Side-chain swaps in a nanobody designed against a Lasiosphaeria ovina protein

The target was the CSN8/PSMD8/EIF3K domain-containing protein of Lasiosphaeria ovina, possibly just one domain of it.

Target sequence: MSLNAGRCSFEIKVVTLLGPSNLRCWEASLYCSLEAMRLEEYIEDMVGEPADDHAKEQWRSDRAFVKAVIYQSLSQPVQEKLAAYGWNPRTEKDPYVLFVLIKRVAPLITQQAAWSSIA

Starting nanobody, numbered sequentially along the chain: QVQLVESGGGLVQAGGSLRLSCAASGRLESIADVGWFRQAPGKERDIVAAIFWKSDKTYYADSVKGRFTISRDNAKNTVYLQMNSLKPEDTAVYYCNADSRRRGLLYDYDSWGQGTQVTVSS

This is the structural model for those sequences.
């Protein structure tokens, strides 16, 4: 019964990151969501590639999943700022790098930019 | 606690070069990355470049790519920003700031040093 609860259709929602106004709430929401899936270590530090080939496949899958959860929680202004700063989902695979970059760029989003994305 | 001190700013003509330094002291084991930021008169502070402490991965704002290079010297615990082909629009106060790699919800977005002034005359 728990097999489908691991990663599929699980209704854990991270609040949408708008910018500096909700950065702390977003981070807490993200941490709690990942902790529920036992993936929170991917935003605490880089998780190195394991030596075992089977563990490598799980590691690649977990990294991609955490990166997707993080990226899908971002408002368009935050996504645009990341791209302008050179982050590229095709070349940067590490979710920790993404998480750290968000904390660098999100405080720089202006109130006007955040509001104009609502349309 | 990590303490960062910026230096190396000055007055330079357009097309010139400067090298900024960011000397780190304190609990260096906690550093995730070091970023350079700048704030021009009448503008918001913006990110310029970042270097990740463990991996040496680097990221640059589009406006400085190809002209600025961030690097570090582990022996001196210092991060550098080499600024080449400077333009008047690069005039700003430059700041460096480190982020933590440890678990926690608190991030030091309000802890900025005095910065170092860079002025590029045309």
């Amino acid at each position: 019964m728990s097999l489908n609860a691991g990663r599929c259709s699980f209704e854990i929602k991270v609040v949408t990151l708008l910018g500096p106004s909700n950065l702390r709430c977003w981070e807490a929401s993200l941490y709690c969501s990942l902790e529920a899936m036992r993936l929170e270590e991917y935003i605490e530090d880089m998780v190195g590639e394991p030596a075992d080939d089977h563990a490598k496949e799980q590691w690649r899958s977990d990294r991609a999943f955490v990166k997707a959860v993080i990226y899908q929680s971002l408002s368009q202004p935050v996504q645009e700022k990341l791209a302008a700063y050179g982050w590229n989902p095709r070349t940067e695979k590490d979710p920790y790098v993404l998480f750290v970059l968000i904390k660098r760029v999100a405080p720089l989003i202006t109130q006007q930019a955040a509001w104009s994305s609502i349309a | 606690q990590v303490q960062l001190v910026e230096s190396g700013g000055g007055l330079v003509q357009a097309g010139g070069s400067l090298r900024l330094s960011c000397a780190a002291s304190g609990r260096l084991e906690s550093i995730a990355d070091v970023g350079w930021f700048r704030q021009a008169p009448g503008k918001e502070r913006d990110i310029v470049a970042a270097i990740f402490w463990k991996s040496d991965k680097t990221y640059y704002a589009d406006s400085v790519k190809g002209r600025f290079t961030i690097s570090r010297d582990n022996a001196k615990n210092t991060v550098y920003l080499q600024m080449n082909s400077l333009k008047p629009e690069d005039t700003a106060v430059y700041y460096c700031n480190a982020d933590s790699r440890r678990r926690g919800l608190l991030y030091d977005y309000d802890s900025w040093g005095q910065g170092t002034q860079v002025t590029v005359s045309s």

Every structure and effect described here was predicted, and none rests on a binding measurement.

Round 1. The first swap was F to S at position 52, in the binder's CDR2, and it scored far below the starting design. F52 had rested against V97, V100 and L101, a hydrophobic patch on a target helix. With serine there, the complex could not be modelled with confidence. A small polar side chain cannot cover such a patch, which probably explains the drop. The starting design remained the incumbent, the best so far.

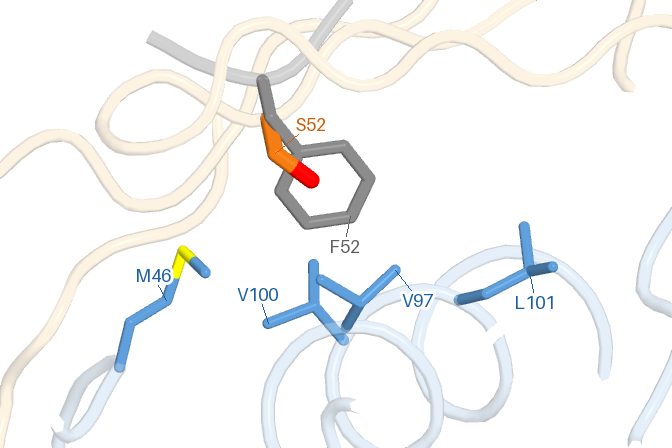
F to S at position 52 near target M46, V97, V100 and L101, with the old side chain in gray, the new one in orange and the target's residues in blue. Here and below, any dashes link polar atoms that lie close in one sampled model; the discussion ignores those that don't recur across predictions.

Round 2. Y to W at position 107, in CDR3, scored about level with the incumbent and was not kept. The tyrosine had leaned on the target's K103, whereas the tryptophan only grazed R24, E27 and K103. Elsewhere, the binder's K54 lost its salt bridge to target D45. The bigger ring found no snug place, yet little seemed to depend on it.

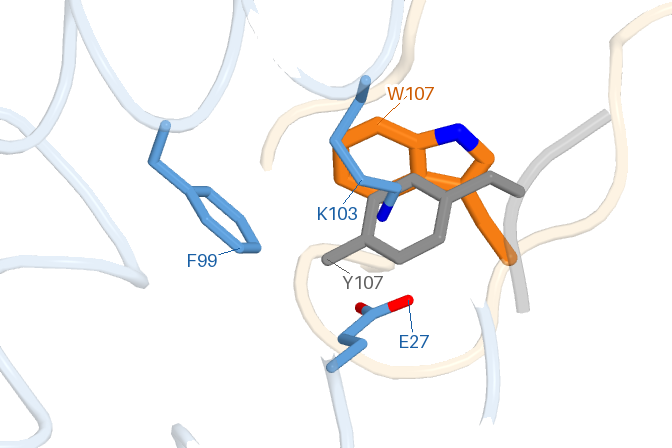
Y to W at position 107, beside target E27, F99 and K103.

Round 3. Two CDR3 swaps came together, R to G at position 103 and L to D at position 106, and the score was essentially unchanged. The arginine had made no lasting contact, and the glycine merely brushed target E27, I43 and F99. Leucine and aspartate alike only skimmed the target's R24. Neither position was doing much in this pose, and the incumbent stayed.

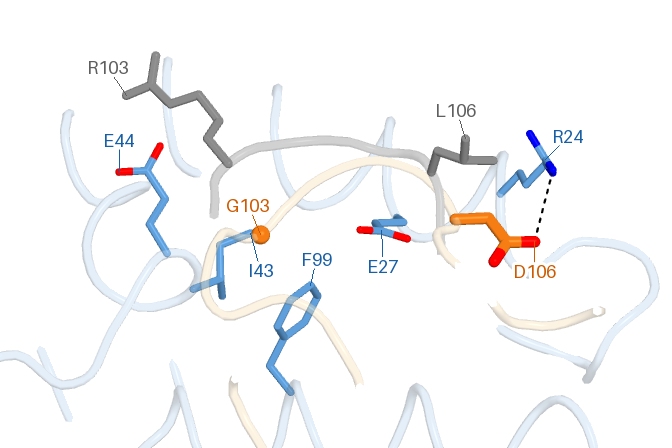
R to G at position 103 and L to D at position 106, with the old binder laid onto the new pose near target R24, E27, I43, E44 and F99.

Round 4. G to R at position 35, in CDR1, joined F to I at position 52, and the pair scored far below the incumbent. No reliable pose emerged. The glycine had lain at the edge of the target's R104, so an arginine could have brought both crowding and charge repulsion. Isoleucine kept position 52 hydrophobic but gave up the flat ring over V97, V100 and L101. Either swap could have done the damage, and both were dropped.

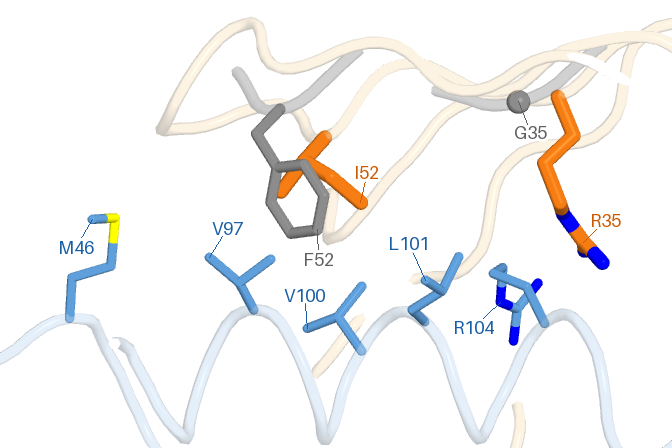
G to R at position 35 and F to I at position 52, with target M46, V97, V100, L101 and R104.

Round 5. With F to W at position 52, the design scored below the incumbent and was set aside. Phenylalanine's contacts with target V97, V100 and L101 again gave way to an uncertain pose. Tryptophan is aromatic and largely hydrophobic, so those properties alone were evidently not enough. Taken with the serine result, this suggested a site that suited phenylalanine's particular size and shape.

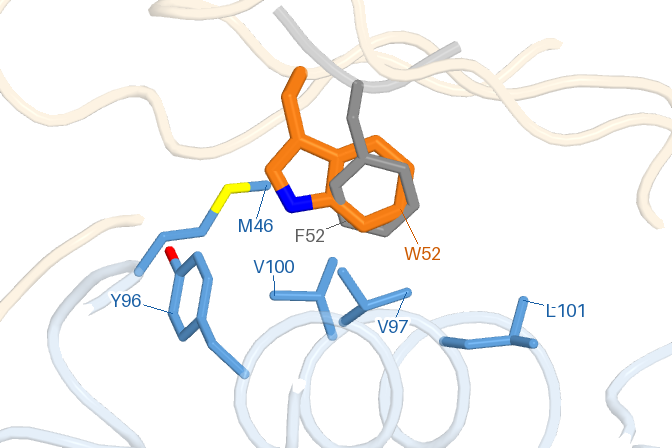
F to W at position 52, among target M46, Y96, V97, V100 and L101.

Round 6. R to W at position 103, in CDR3, left the score about where it was. Unlike the arginine, the tryptophan found a partner, settling against the target's Y31. Meanwhile, binder D62 lost its backbone hydrogen bond to target A84, and binder Y107 came off target K103. The gain and the losses may have cancelled, and the incumbent held.

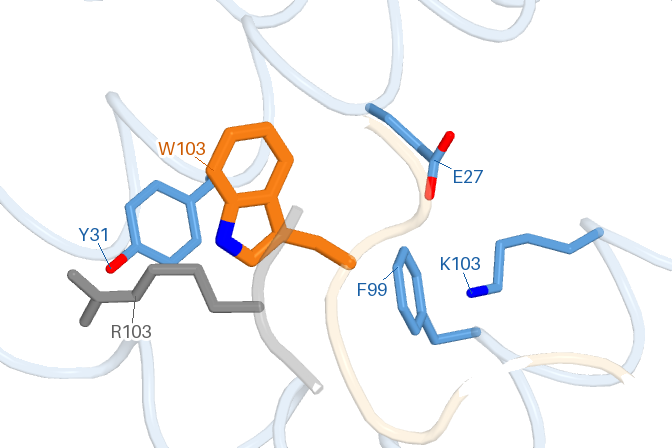
R to W at position 103, with the old binder laid onto the new pose near target E27, Y31, F99 and K103.

Round 7. N to D at position 97, at the base of CDR3, scored on a par with the incumbent and was not adopted. The asparagine's side-chain hydrogen bond to target R104 became a salt bridge, and the backbone hydrogen bond survived. Binder L106 gained contact with target E27, while binder S55 and Y107 slipped off M46 and K103. Pairing an acid with R104 looked attractive but brought no net benefit.

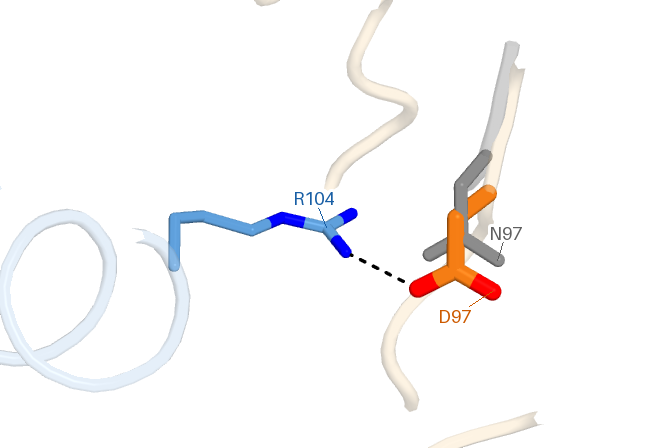
N to D at position 97, facing target R104.

Round 8. F to G at position 52, combined with G to F at position 104 in CDR3, scored far below the incumbent. The model gave no trustworthy pose, and neither swap was kept. Glycine left no side chain to cover target V97, V100 and L101, while the new phenylalanine added bulk where the loop had only just reached target E27. Losing F52 was the likelier cause, given round 1, but the swap at 104 was never tested alone.

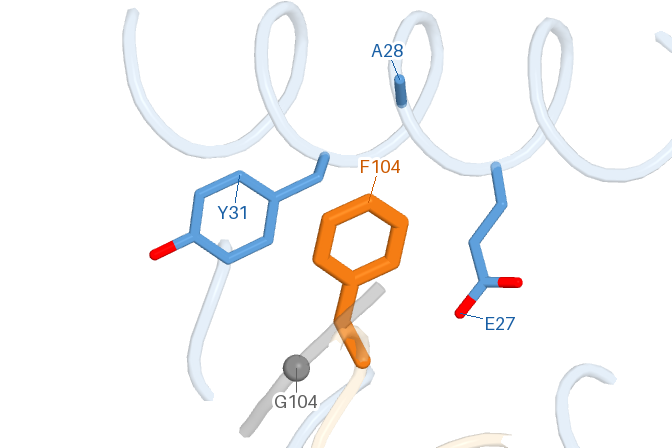
G to F at position 104, one of this round's two swaps, near target E27, A28 and Y31.

Round 9. D to F at position 99, in CDR3, scored above the incumbent and took its place. The aspartate had formed a salt bridge with the target's K103, and the phenylalanine packed against that same lysine. Lysine carries its charge at the end of a long hydrocarbon stem. Covering that stem was plausibly worth more than pairing with the tip, since a salt bridge must repay the cost of stripping water from its charges.

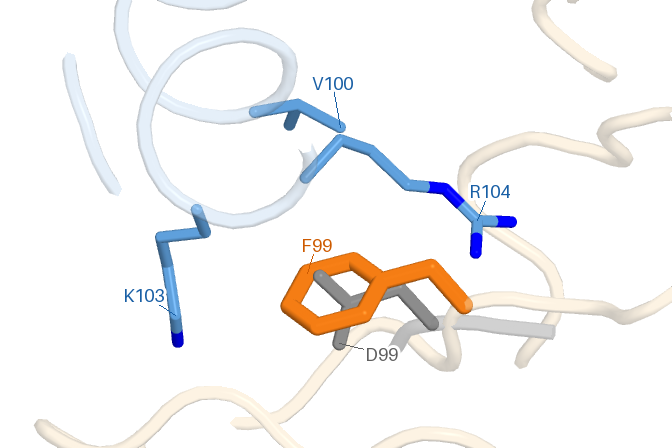
D to F at position 99, alongside target V100, K103 and R104.

Round 10. Next door, A to L at position 98 scored below the new incumbent and was discarded. The alanine had hardly touched target R104. With leucine, this position made a backbone hydrogen bond to it, and the pose shifted. Binder I47 gained contacts with target Y85 and V105, and binder S100 with target V100. However, binder D33 lost its salt bridge and backbone hydrogen bond to R104, and N97 lost its backbone bond too. The extra bulk apparently disturbed more than it added.

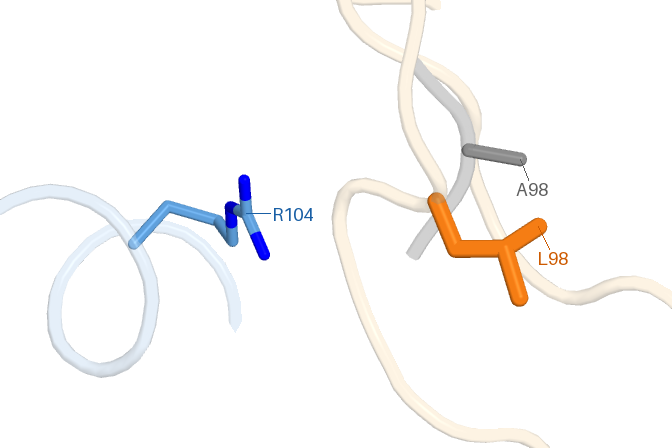
A to L at position 98, next to target R104.

Round 11. A to R at position 32, in CDR1, came with L to R at position 106, in CDR3, and together they scored above the incumbent. The alanine had scarcely reached target Y96. R32 lay against Y96 and V100 and hydrogen-bonded to Y96 and to the backbone of I43 and E44, using both its stem and its polar head. R106 had no stable contact, whereas the leucine had made a backbone hydrogen bond to target K103. The pose shifted, bringing binder F52 onto Y96 and moving binder R101's salt bridge from D45 to E44, while D33 lost its backbone bond to target R104. The contacts pointed toward R32, but neither swap was isolated, and both were carried forward.

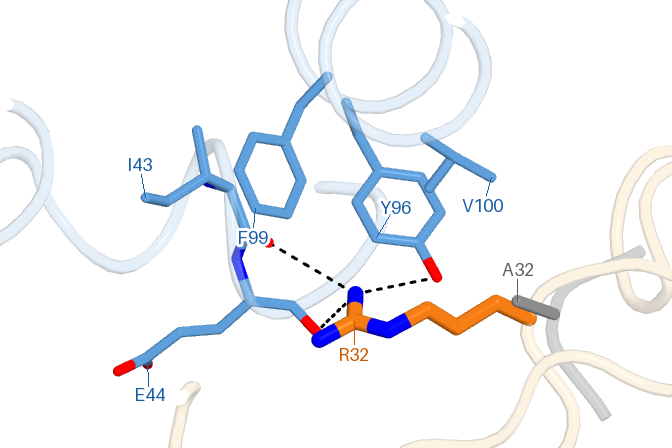
A to R at position 32, one of this round's two swaps, with target I43, E44, Y96, F99 and V100.

Round 12. R to N at position 101, in CDR3, scored far below the incumbent, so the arginine stayed. It had lain along the target's E44 and formed a salt bridge with it. The shorter, neutral asparagine managed only a hydrogen bond to that residue's backbone. Binder R32 also lost its hold on V100 and on the backbone of I43 and E44. R101 thus seemed both to answer an acidic patch and to help keep R32 in place.

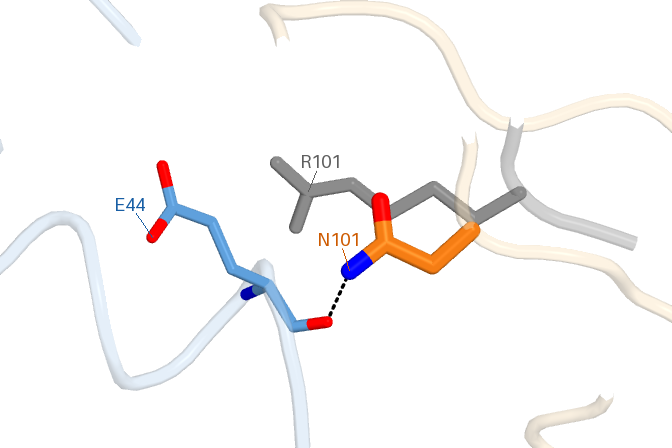
R to N at position 101, opposite target E44.

Round 13. Two CDR2 swaps, F to L at position 52 and Y to I at position 59, put the design far below the incumbent, and both were dropped. F52 had covered target Y96, V97, V100 and L101, but leucine reached only V100. Y59 had spread across Y85, G86, W87, V97 and L101 and hydrogen-bonded to E92, while isoleucine just grazed L101. The pose moved, and although binder K57 picked up V97, A50 lost Y85 and R32 lost its hydrogen bond to Y96. The smaller side chains apparently could not replace the rings, though their shares of the loss could not be separated.

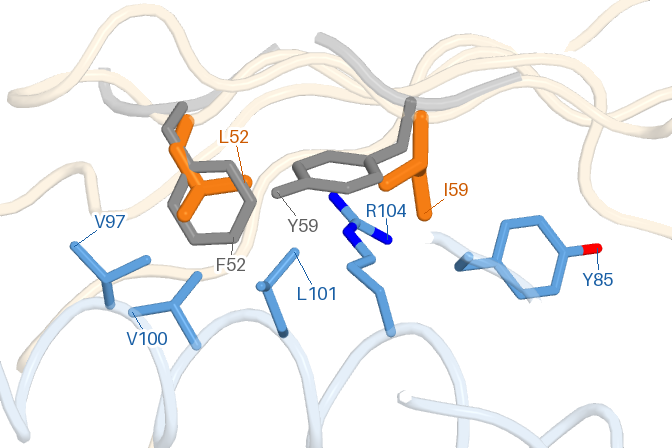
F to L at position 52 and Y to I at position 59, with the old binder laid onto the new pose near target Y85, V97, V100, L101 and R104.

Round 14. D to I at position 33, in CDR1, scored far above the incumbent and replaced it. The aspartate had touched target V100 and formed a salt bridge with R104. Isoleucine packed against both. The gain came even though binder F37 and I47 lost contact with R104 and N97 lost its backbone bond to it. As in round 9, a hydrophobic side chain outdid an acid facing a basic residue, here probably because it spared a charge from being buried beside V100.

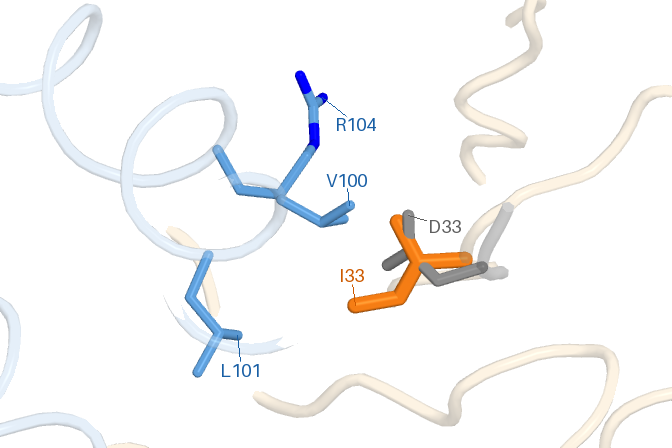
D to I at position 33, with target V100, L101 and R104.

Round 15. F to L at position 99, in CDR3, scored much the same as the incumbent, which kept its phenylalanine. The ring had by now been touching target K103 and R104, and leucine kept only K103. Binder F37 and I47 regained R104, while binder K57 lost its packing against E92. This position appeared to need hydrophobic bulk more than a ring as such.

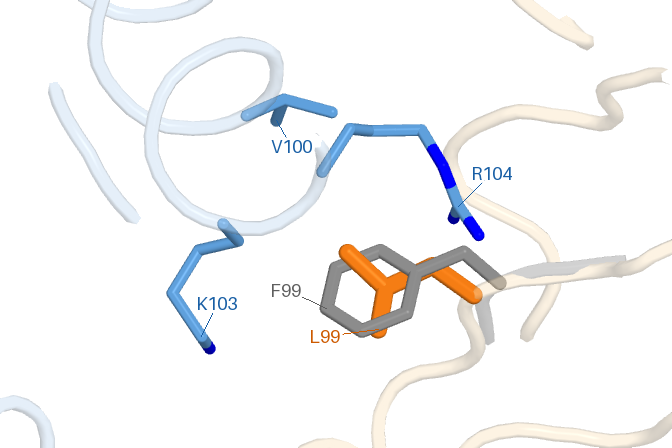
F to L at position 99, against target V100, K103 and R104.

The best design overall came from round 14. It scored far above the start and had a confidently predicted interface. It carried A to R at position 32, D to I at position 33, D to F at position 99 and L to R at position 106.

Final nanobody: QVQLVESGGGLVQAGGSLRLSCAASGRLESIRIVGWFRQAPGKERDIVAAIFWKSDKTYYADSVKGRFTISRDNAKNTVYLQMNSLKPEDTAVYYCNAFSRRRGLRYDYDSWGQGTQVTVSS

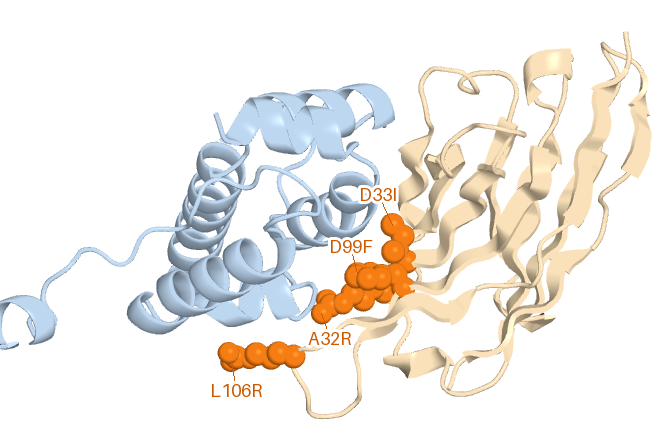
The whole final complex, with the target in pale blue, the binder in pale orange and the side chains that differ from the start as orange spheres.

So what did this target want? The predictions favored, first, an aromatic core: binder F52 on target Y96, V97, V100 and L101, with Y59 beside it reaching Y85, W87 and E92. Every design that replaced F52 scored lower, whereas Y59 was only ever changed along with it. Around that core they favored hydrophobic side chains against target V100 and the stems of K103 and R104, with isoleucine at binder position 33 and phenylalanine or leucine at 99.

Toward the target's acidic E44, the predictions favored long, positive side chains. R101 had the clearest support, with R32 linking the E44 backbone to Y96. R106, unattached when it arrived, formed salt bridges with target E35 and E44 in the final model, though its own contribution was never tested.

The predictions argued against replacing F52, shortening and neutralizing R101, or putting leucine's bulk at position 98. They also cautioned against assuming that a basic target residue is best met by an acid. Binder D108 and D110 did pair with target K103 and R104 in the final model, but at positions 33 and 99, packing scored above a salt bridge.